Interviewer: The target is a DUF6673 domain-containing protein from Lachnospiraceae: MVIHGICLDFALYNADKDTKEKYFRELEKMQHLLKNVPHGNEQEKNKYLCDSIKQMFDSIFGEGAGVEVCGEENDLLLHMDAYEQLVNEQIRQQEQYNGIMERLGSMRKRK

The starting nanobody, numbered sequentially rather than by an antibody scheme, is: DVQLQASGGGSVQAGGSLRLSCVASQNLDDFFILGWYRQVPGSQRERVALIISDFANYAGSVEGRFTISRDNAKNSIYLQMNNLKPEDSAVYYCRALGLGQYWGQGTQVTVSS

Here is the predicted structure of the unmutated complex.
């Protein structure tokens, strides 16, 4: 897949890779982030959220991936856009996989 | 599981305003990103606005006219839509992104010229 012109190897249903385990492990971490956002000024909150999204990309795709995709600055709009694109692609791949499984299921005997 | 209930749609003349509401069945801090999307028949859903914490991201076509907000005490997000245009006519869906994704049932917005 490509996010902000950066090519990322995001094959969730490739059994020869650990991308799926990394992705869902990082999603679980993200669920706790909003409960731990600093009670600081807007710039501190912005940096925390940007750093969190960069770390997610680094964990899934390797060190430096977050900066390549989201830049070095605390542009939260770019970071949010990148995160949404990643989640949308995960969902697209899951729906494609589920559609295959549903078609295989419908080929079974009726009743 | 997570339920999202969208409301506040309706018909309005161009230049008018509407406020959409979306109530979640659980605390909004269980989701990393919340948002509003819209869909015109025959097209894919398109992003209108996203919110993380207190920070918002808008599609260029609505920036300066629409405002997304959240109220954690009410488990609700809102979309204030001002200076509405006929091009804004669509079904509007709220979305929550956490460990999974969840969609509201949609609310129709119709803007007549």

Designer: All structures and binding changes here come from computational prediction, not laboratory measurement.

Interviewer: The binder's F32 rests against target M30, L34, I53 and Y83. Does binding get worse or better with F32Y?

Designer: Much worse, the prediction says, and the variant has no reliable placement on the target. In this pose, the added hydroxyl probably meets a greasy patch that cannot compensate for stripping away its water.

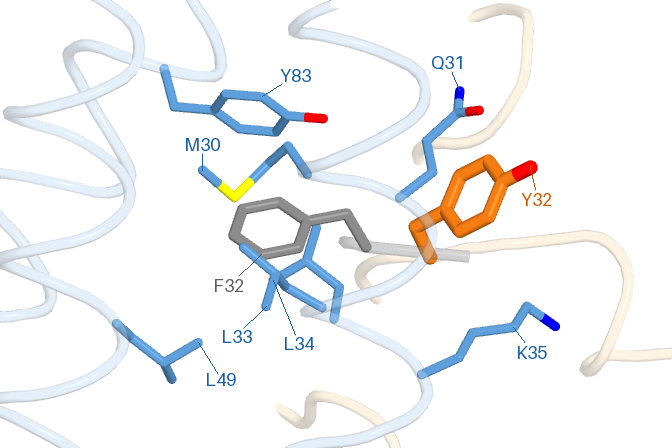
F32Y, with the old side chain gray, the new one orange, and target residues including M30, L34 and Y83 blue. Dashes in these pictures mark polar contacts in a single prediction; the description keeps to bonds found in a majority of the models.

Interviewer: In CDR2, N57 touches target L77 and M80 and hydrogen-bonds to the L77 backbone. Is binding preserved with N57V?

Designer: Preserved and improved, as modelled, so this becomes the reference. Valine gives up the hydrogen bond but still touches both residues, and binder L50 also reaches target M80. A nonpolar side chain seems to suit this leucine and methionine surface better than an amide.

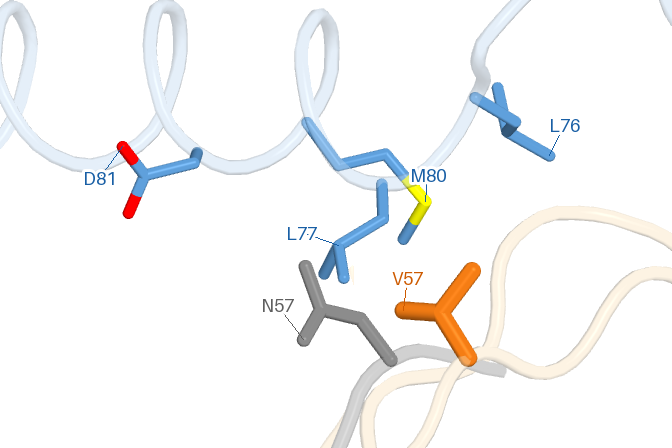
N57V beside target L76, L77, M80 and D81.

Interviewer: The binder's Y58 has no consistent contact with the target. Would Y58R be worth keeping?

Designer: Not especially; predicted binding barely changes. Arginine finds no lasting partner either, which probably explains the indifference. Y58 stays.

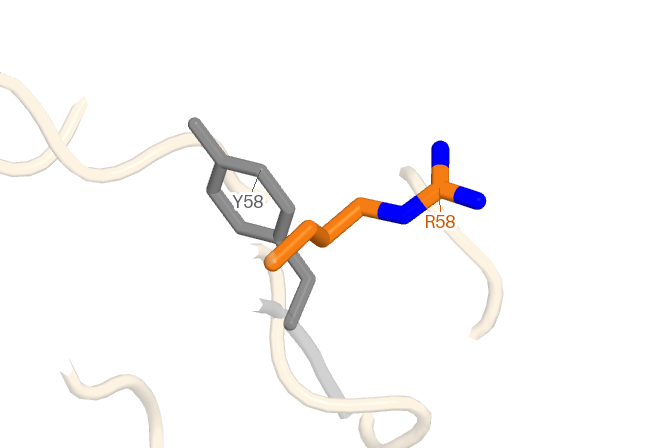
Y58R, with no target residue near enough to draw.

Interviewer: F31 in CDR1 only grazes target L34. Up, down or flat: binding after F31W?

Designer: Down, by the prediction. Tryptophan makes the same glancing contact, so the contacts don't explain the decline.

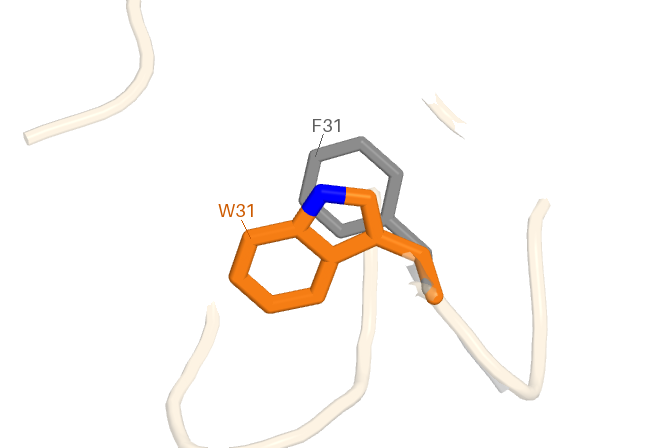
F31W, with no target residue within drawing range.

Interviewer: Binder I33 lies against target M80 and Y83. Will the target be bound less tightly after I33R?

Designer: Yes, far less tightly in the model, which finds no convincing arrangement for the complex. A long, charged side chain probably fits badly where compact isoleucine covers a hydrophobic surface.

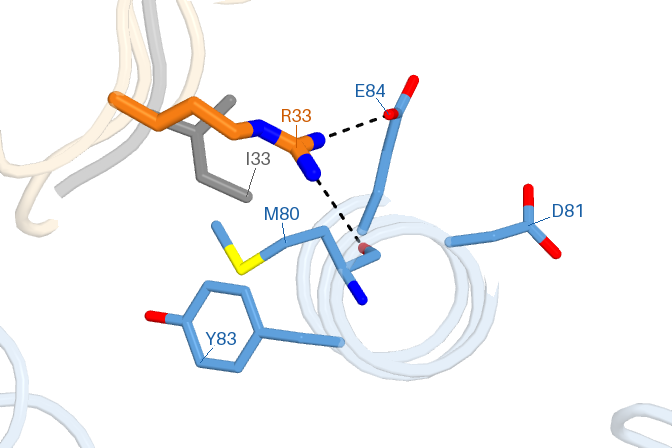
I33R with target M80, D81, Y83 and E84.

Interviewer: Q101 in CDR3 leans on target I91. Does Q101Y make binding worse or better?

Designer: Much worse is the expectation. Tyrosine keeps that contact and adds a hydrogen bond to target E95, while binder Y37 loses its packing against target E84. That loss may contribute, but the contacts don't clearly account for so large a drop.

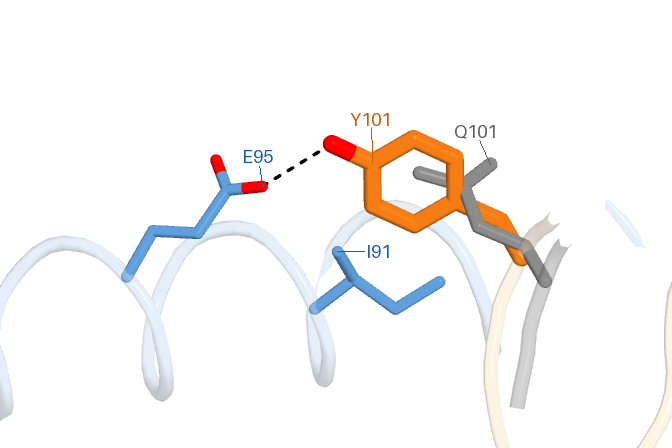
Q101Y next to target I91 and E95.

Interviewer: F55 in CDR2 spans target E42, K45, N46, L49 and L76. Is binding preserved with F55V?

Designer: Yes, essentially preserved in the prediction, and the reference keeps F55. Valine holds on to target K45, L49 and L76. Elsewhere, binder L97 gains target V87 and binder F32 loses target I53. A smaller hydrophobic group appears sufficient here.

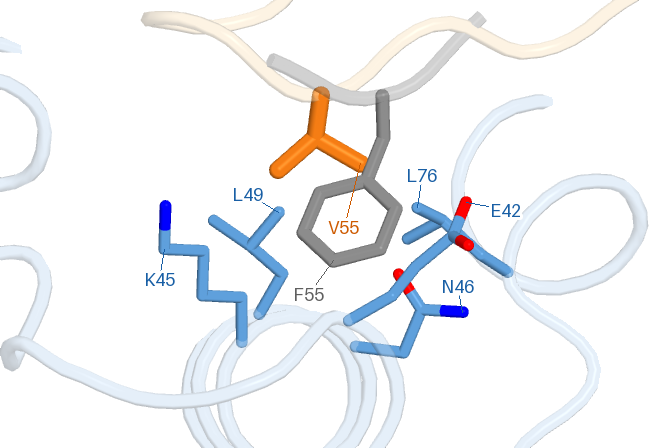
F55V among target E42, K45, N46, L49 and L76.

Interviewer: Binder L50 now touches target M80. If L50N were adopted, would it be worth keeping?

Designer: No, computed binding declines. Asparagine still touches M80, but binder Y37 loses both its hydrogen bond and its packing with target E84. New contacts from binder L97 to target E84 and V87 don't make up the difference. A polar side chain may unsettle the arrangement around that glutamate.

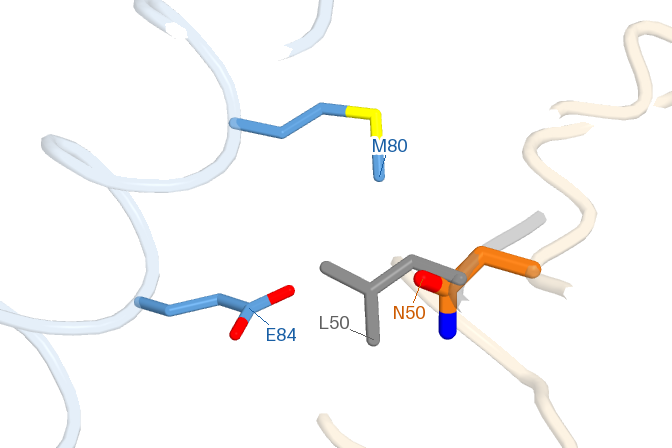
L50N near target M80 and E84.

Interviewer: L99 in CDR3 sits against target L27, E28 and Q31. Is binding up, down or flat after L99R?

Designer: Up, as predicted, and N57V/L99R becomes the reference. The binder settles differently, with R99 against target F24 and its backbone hydrogen-bonded to target Q90. The backbones of binder D29 and F31 replace that of D30 in bonding to target Q31, and binder F32 trades target M30 and L33 for L27. The gain plausibly comes from this overall reseating, since the arginine shows no salt bridge.

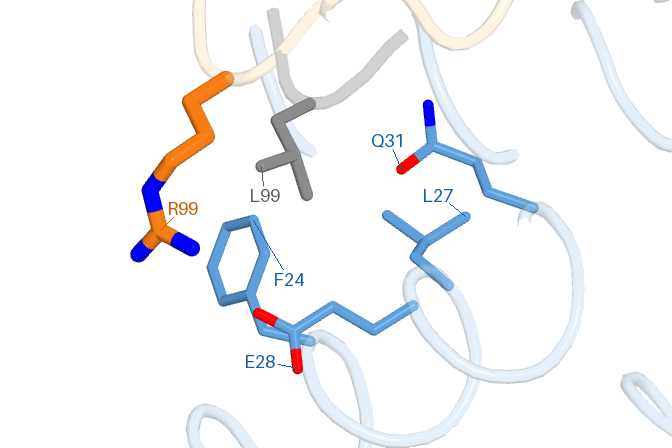
L99R with target F24, L27, E28 and Q31.

Interviewer: Its neighbor G98 only brushes target V87, Q90 and I91. Will the target be held less tightly after G98E?

Designer: Yes, much less tightly, according to the model. Glutamate hydrogen-bonds to target Y83, but the binder moves, and its D29 and F31 lose their backbone bonds to target Q31. Glycine's small size or flexibility may be what lets the loop sit as it does in the reference.

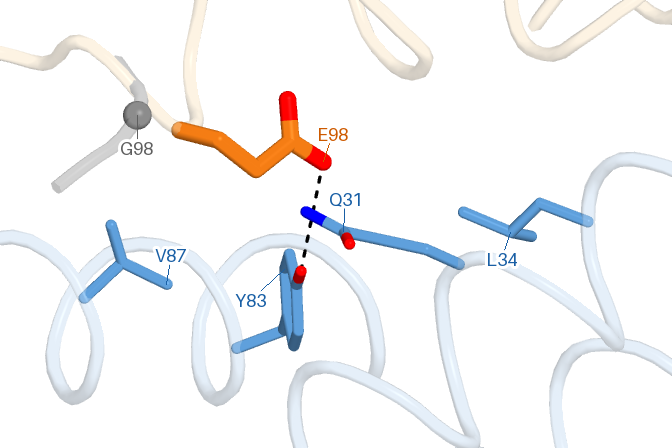
G98E with target Q31, L34, Y83 and V87.

Interviewer: Binder I33 now covers target Y83, E84 and V87. Is binding worse or better with I33A?

Designer: Far worse, on the computed evidence. Alanine hardly reaches target M80, the pose changes, and the same bonds to target Q31 disappear, although binder D54 gains a salt bridge to target K45. Together with I33R, this suggests the position needs hydrophobic bulk of about isoleucine's size.

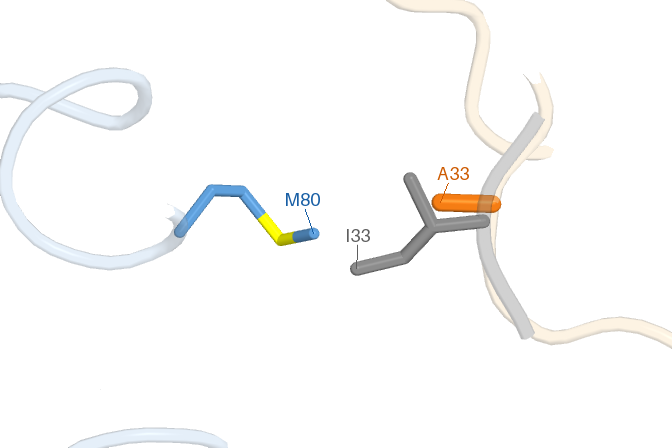
I33A near target M80, with the old binder laid onto the new pose.

Interviewer: Binder F55 currently contacts target V37, K45, L49 and M80. Does binding hold up with F55H?

Designer: No, it is predicted to fall sharply. Histidine touches target E42, K45 and L49 but gives up V37 and M80, and binder I33 loses target E84 and V87. Since valine is tolerated in the earlier pose, hydrophobic character probably matters more here than having a ring.

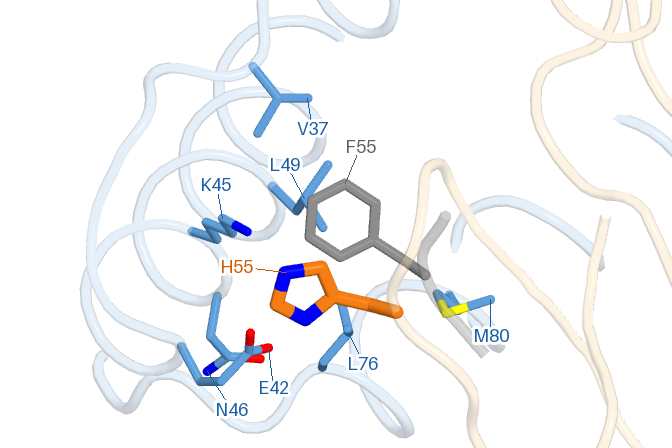
F55H among target residues including V37, E42, K45, L49 and M80.

Interviewer: L97 in CDR3 rests on target V87 and I91. Would L97P be worth adopting?

Designer: No, modelled binding declines steeply. Proline meets target E84 instead, and the binder repositions, again losing its backbone bonds to target Q31. Proline restricts the backbone and lacks an amide hydrogen, so it may distort the loop.

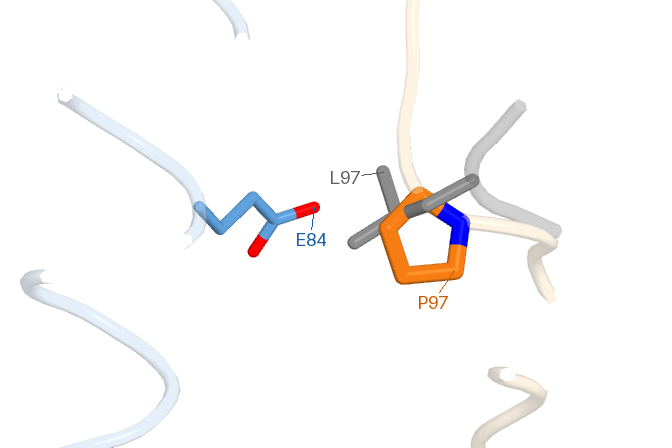
L97P near target E84, with the old binder superimposed on the new pose.

Interviewer: D30 in CDR1 makes only faint contact with target Q31. Up, down or flat after D30N?

Designer: Flat, in the prediction, so D30 stays. Asparagine is just as loosely associated with Q31, suggesting that the negative charge contributes little in this pose.

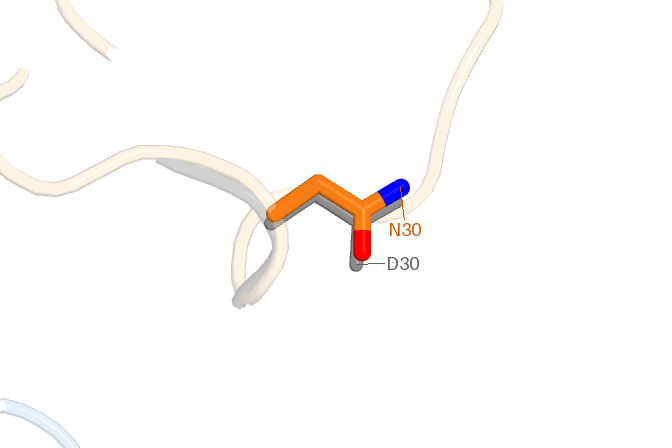
D30N, with no target residue close enough to show.

Interviewer: Binder F32 now lies against target L27 and Q31. Will F32Y loosen binding on this reference?

Designer: No, it is expected to tighten it, and the mutation joins the reference. Tyrosine keeps both contacts, and binder I52 gains target L34. This is the mutation that fares so badly in the starting design. The ring has since moved to more polar surroundings, which probably accommodate a hydroxyl, though no new hydrogen bond explains the gain.

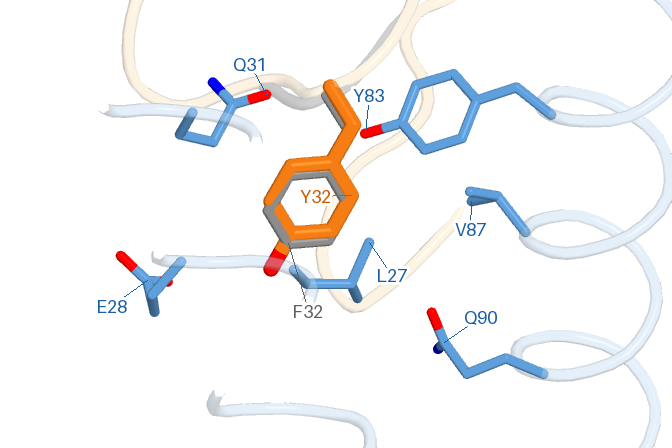
F32Y with target L27, E28, Q31, Y83, V87 and Q90.

Interviewer: In this pose, binder L50 sits against target E84. Does binding get worse or better with L50H?

Designer: Much worse, as computed. Histidine keeps the contact and even hydrogen-bonds to E84, while binder F55 loses target L76. As with asparagine, the cost of enclosing a polar group may outweigh what it gains.

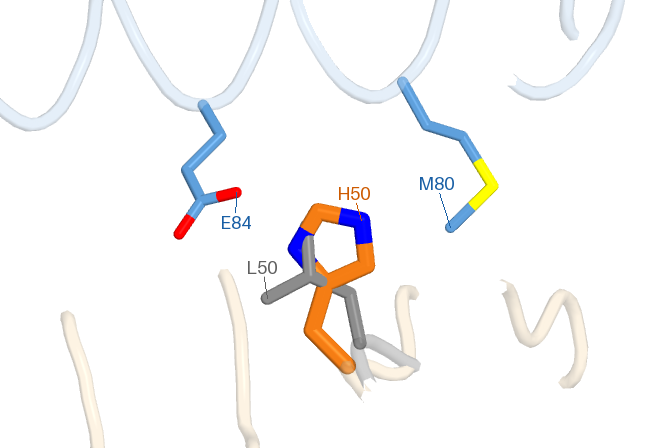
L50H beside target M80 and E84.

Interviewer: Is binding preserved if that same leucine against target E84 is mutated by L50F?

Designer: Yes, predicted binding is essentially preserved, and L50 stays. Phenylalanine touches target M80 and E84, although the backbone bonds from binder F31 to target Q31 and from binder R99 to target Q90 are lost. A large ring is tolerated, so polarity is the likelier problem with histidine and asparagine.

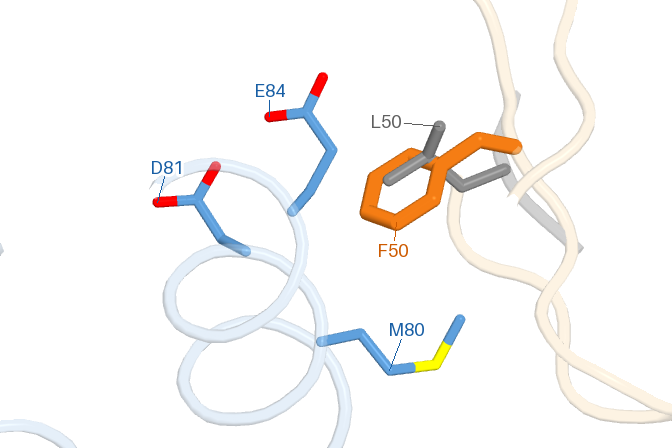
L50F beside target M80, D81 and E84.

Interviewer: Binder L97 still contacts target V87 and I91. Would L97S be worth keeping?

Designer: Not especially; expected binding hardly moves. Serine only skims target V87, N88 and I91, while binder Y32 picks up V87, perhaps compensating. The leucine side chain seems dispensable, which supports a backbone explanation for the effect of proline. The reference is unchanged.

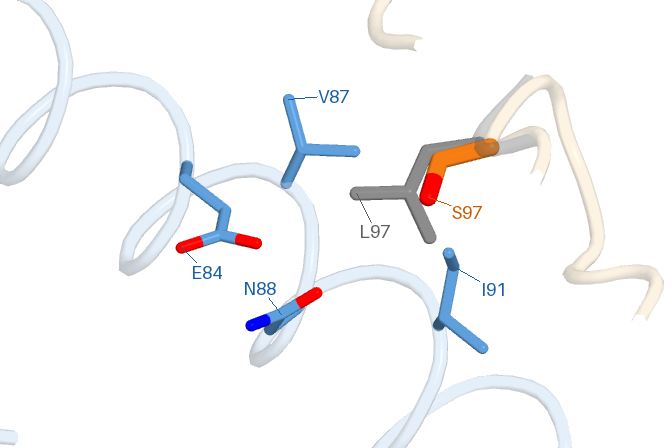
L97S with target E84, V87, N88 and I91.

Interviewer: Which design is best overall?

Designer: F32Y/N57V/L99R, which is predicted to bind far better than the start and has a confidently modelled interface. Its sequence is: DVQLQASGGGSVQAGGSLRLSCVASQNLDDFYILGWYRQVPGSQRERVALIISDFAVYAGSVEGRFTISRDNAKNSIYLQMNNLKPEDSAVYYCRALGRGQYWGQGTQVTVSS

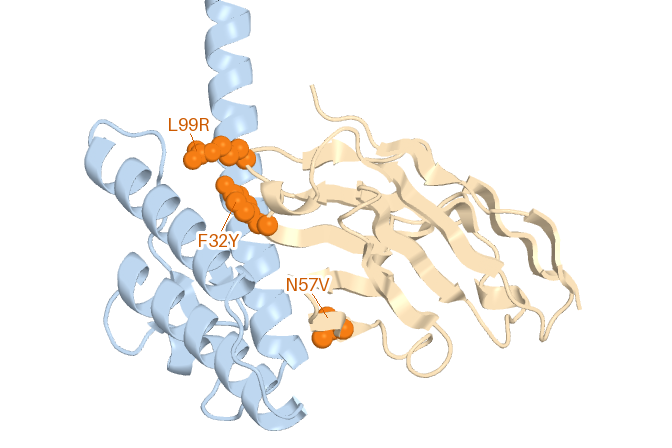
The whole final complex, with the target pale blue, the binder pale orange and the side chains of F32Y/N57V/L99R as orange spheres.

Interviewer: What does this target want from a binder?

Designer: The predictions favor hydrophobic coverage of its helices. Binder I33 supplies medium-sized nonpolar bulk against target Y83 and V87. In CDR2, I52, F55 and V57 cover the patch formed by target L34, L49, L76, L77 and M80. Binder positions 50 and 55 accept some change in size provided they stay nonpolar.

Polar contacts surround that core. Target E84 takes a hydrogen bond from binder Y37 and salt bridges from binder R47 and R95, though no variant tests those three directly. Arginine at binder position 99 favors a pose in which it meets target F24 and the backbones of binder D29 and F31 bond to target Q31. Tyrosine at binder position 32 is favored after that shift, and strongly disfavored in the starting pose.

On the binder, the predictions argue against arginine or alanine at 33, polar replacements at 50 or 55, proline at 97, glutamate in place of G98, tryptophan at 31 and tyrosine at 101. They also discourage judging a mutation by a new hydrogen bond: Q101Y, G98E and L50H each form one, and each is predicted to bind far worse.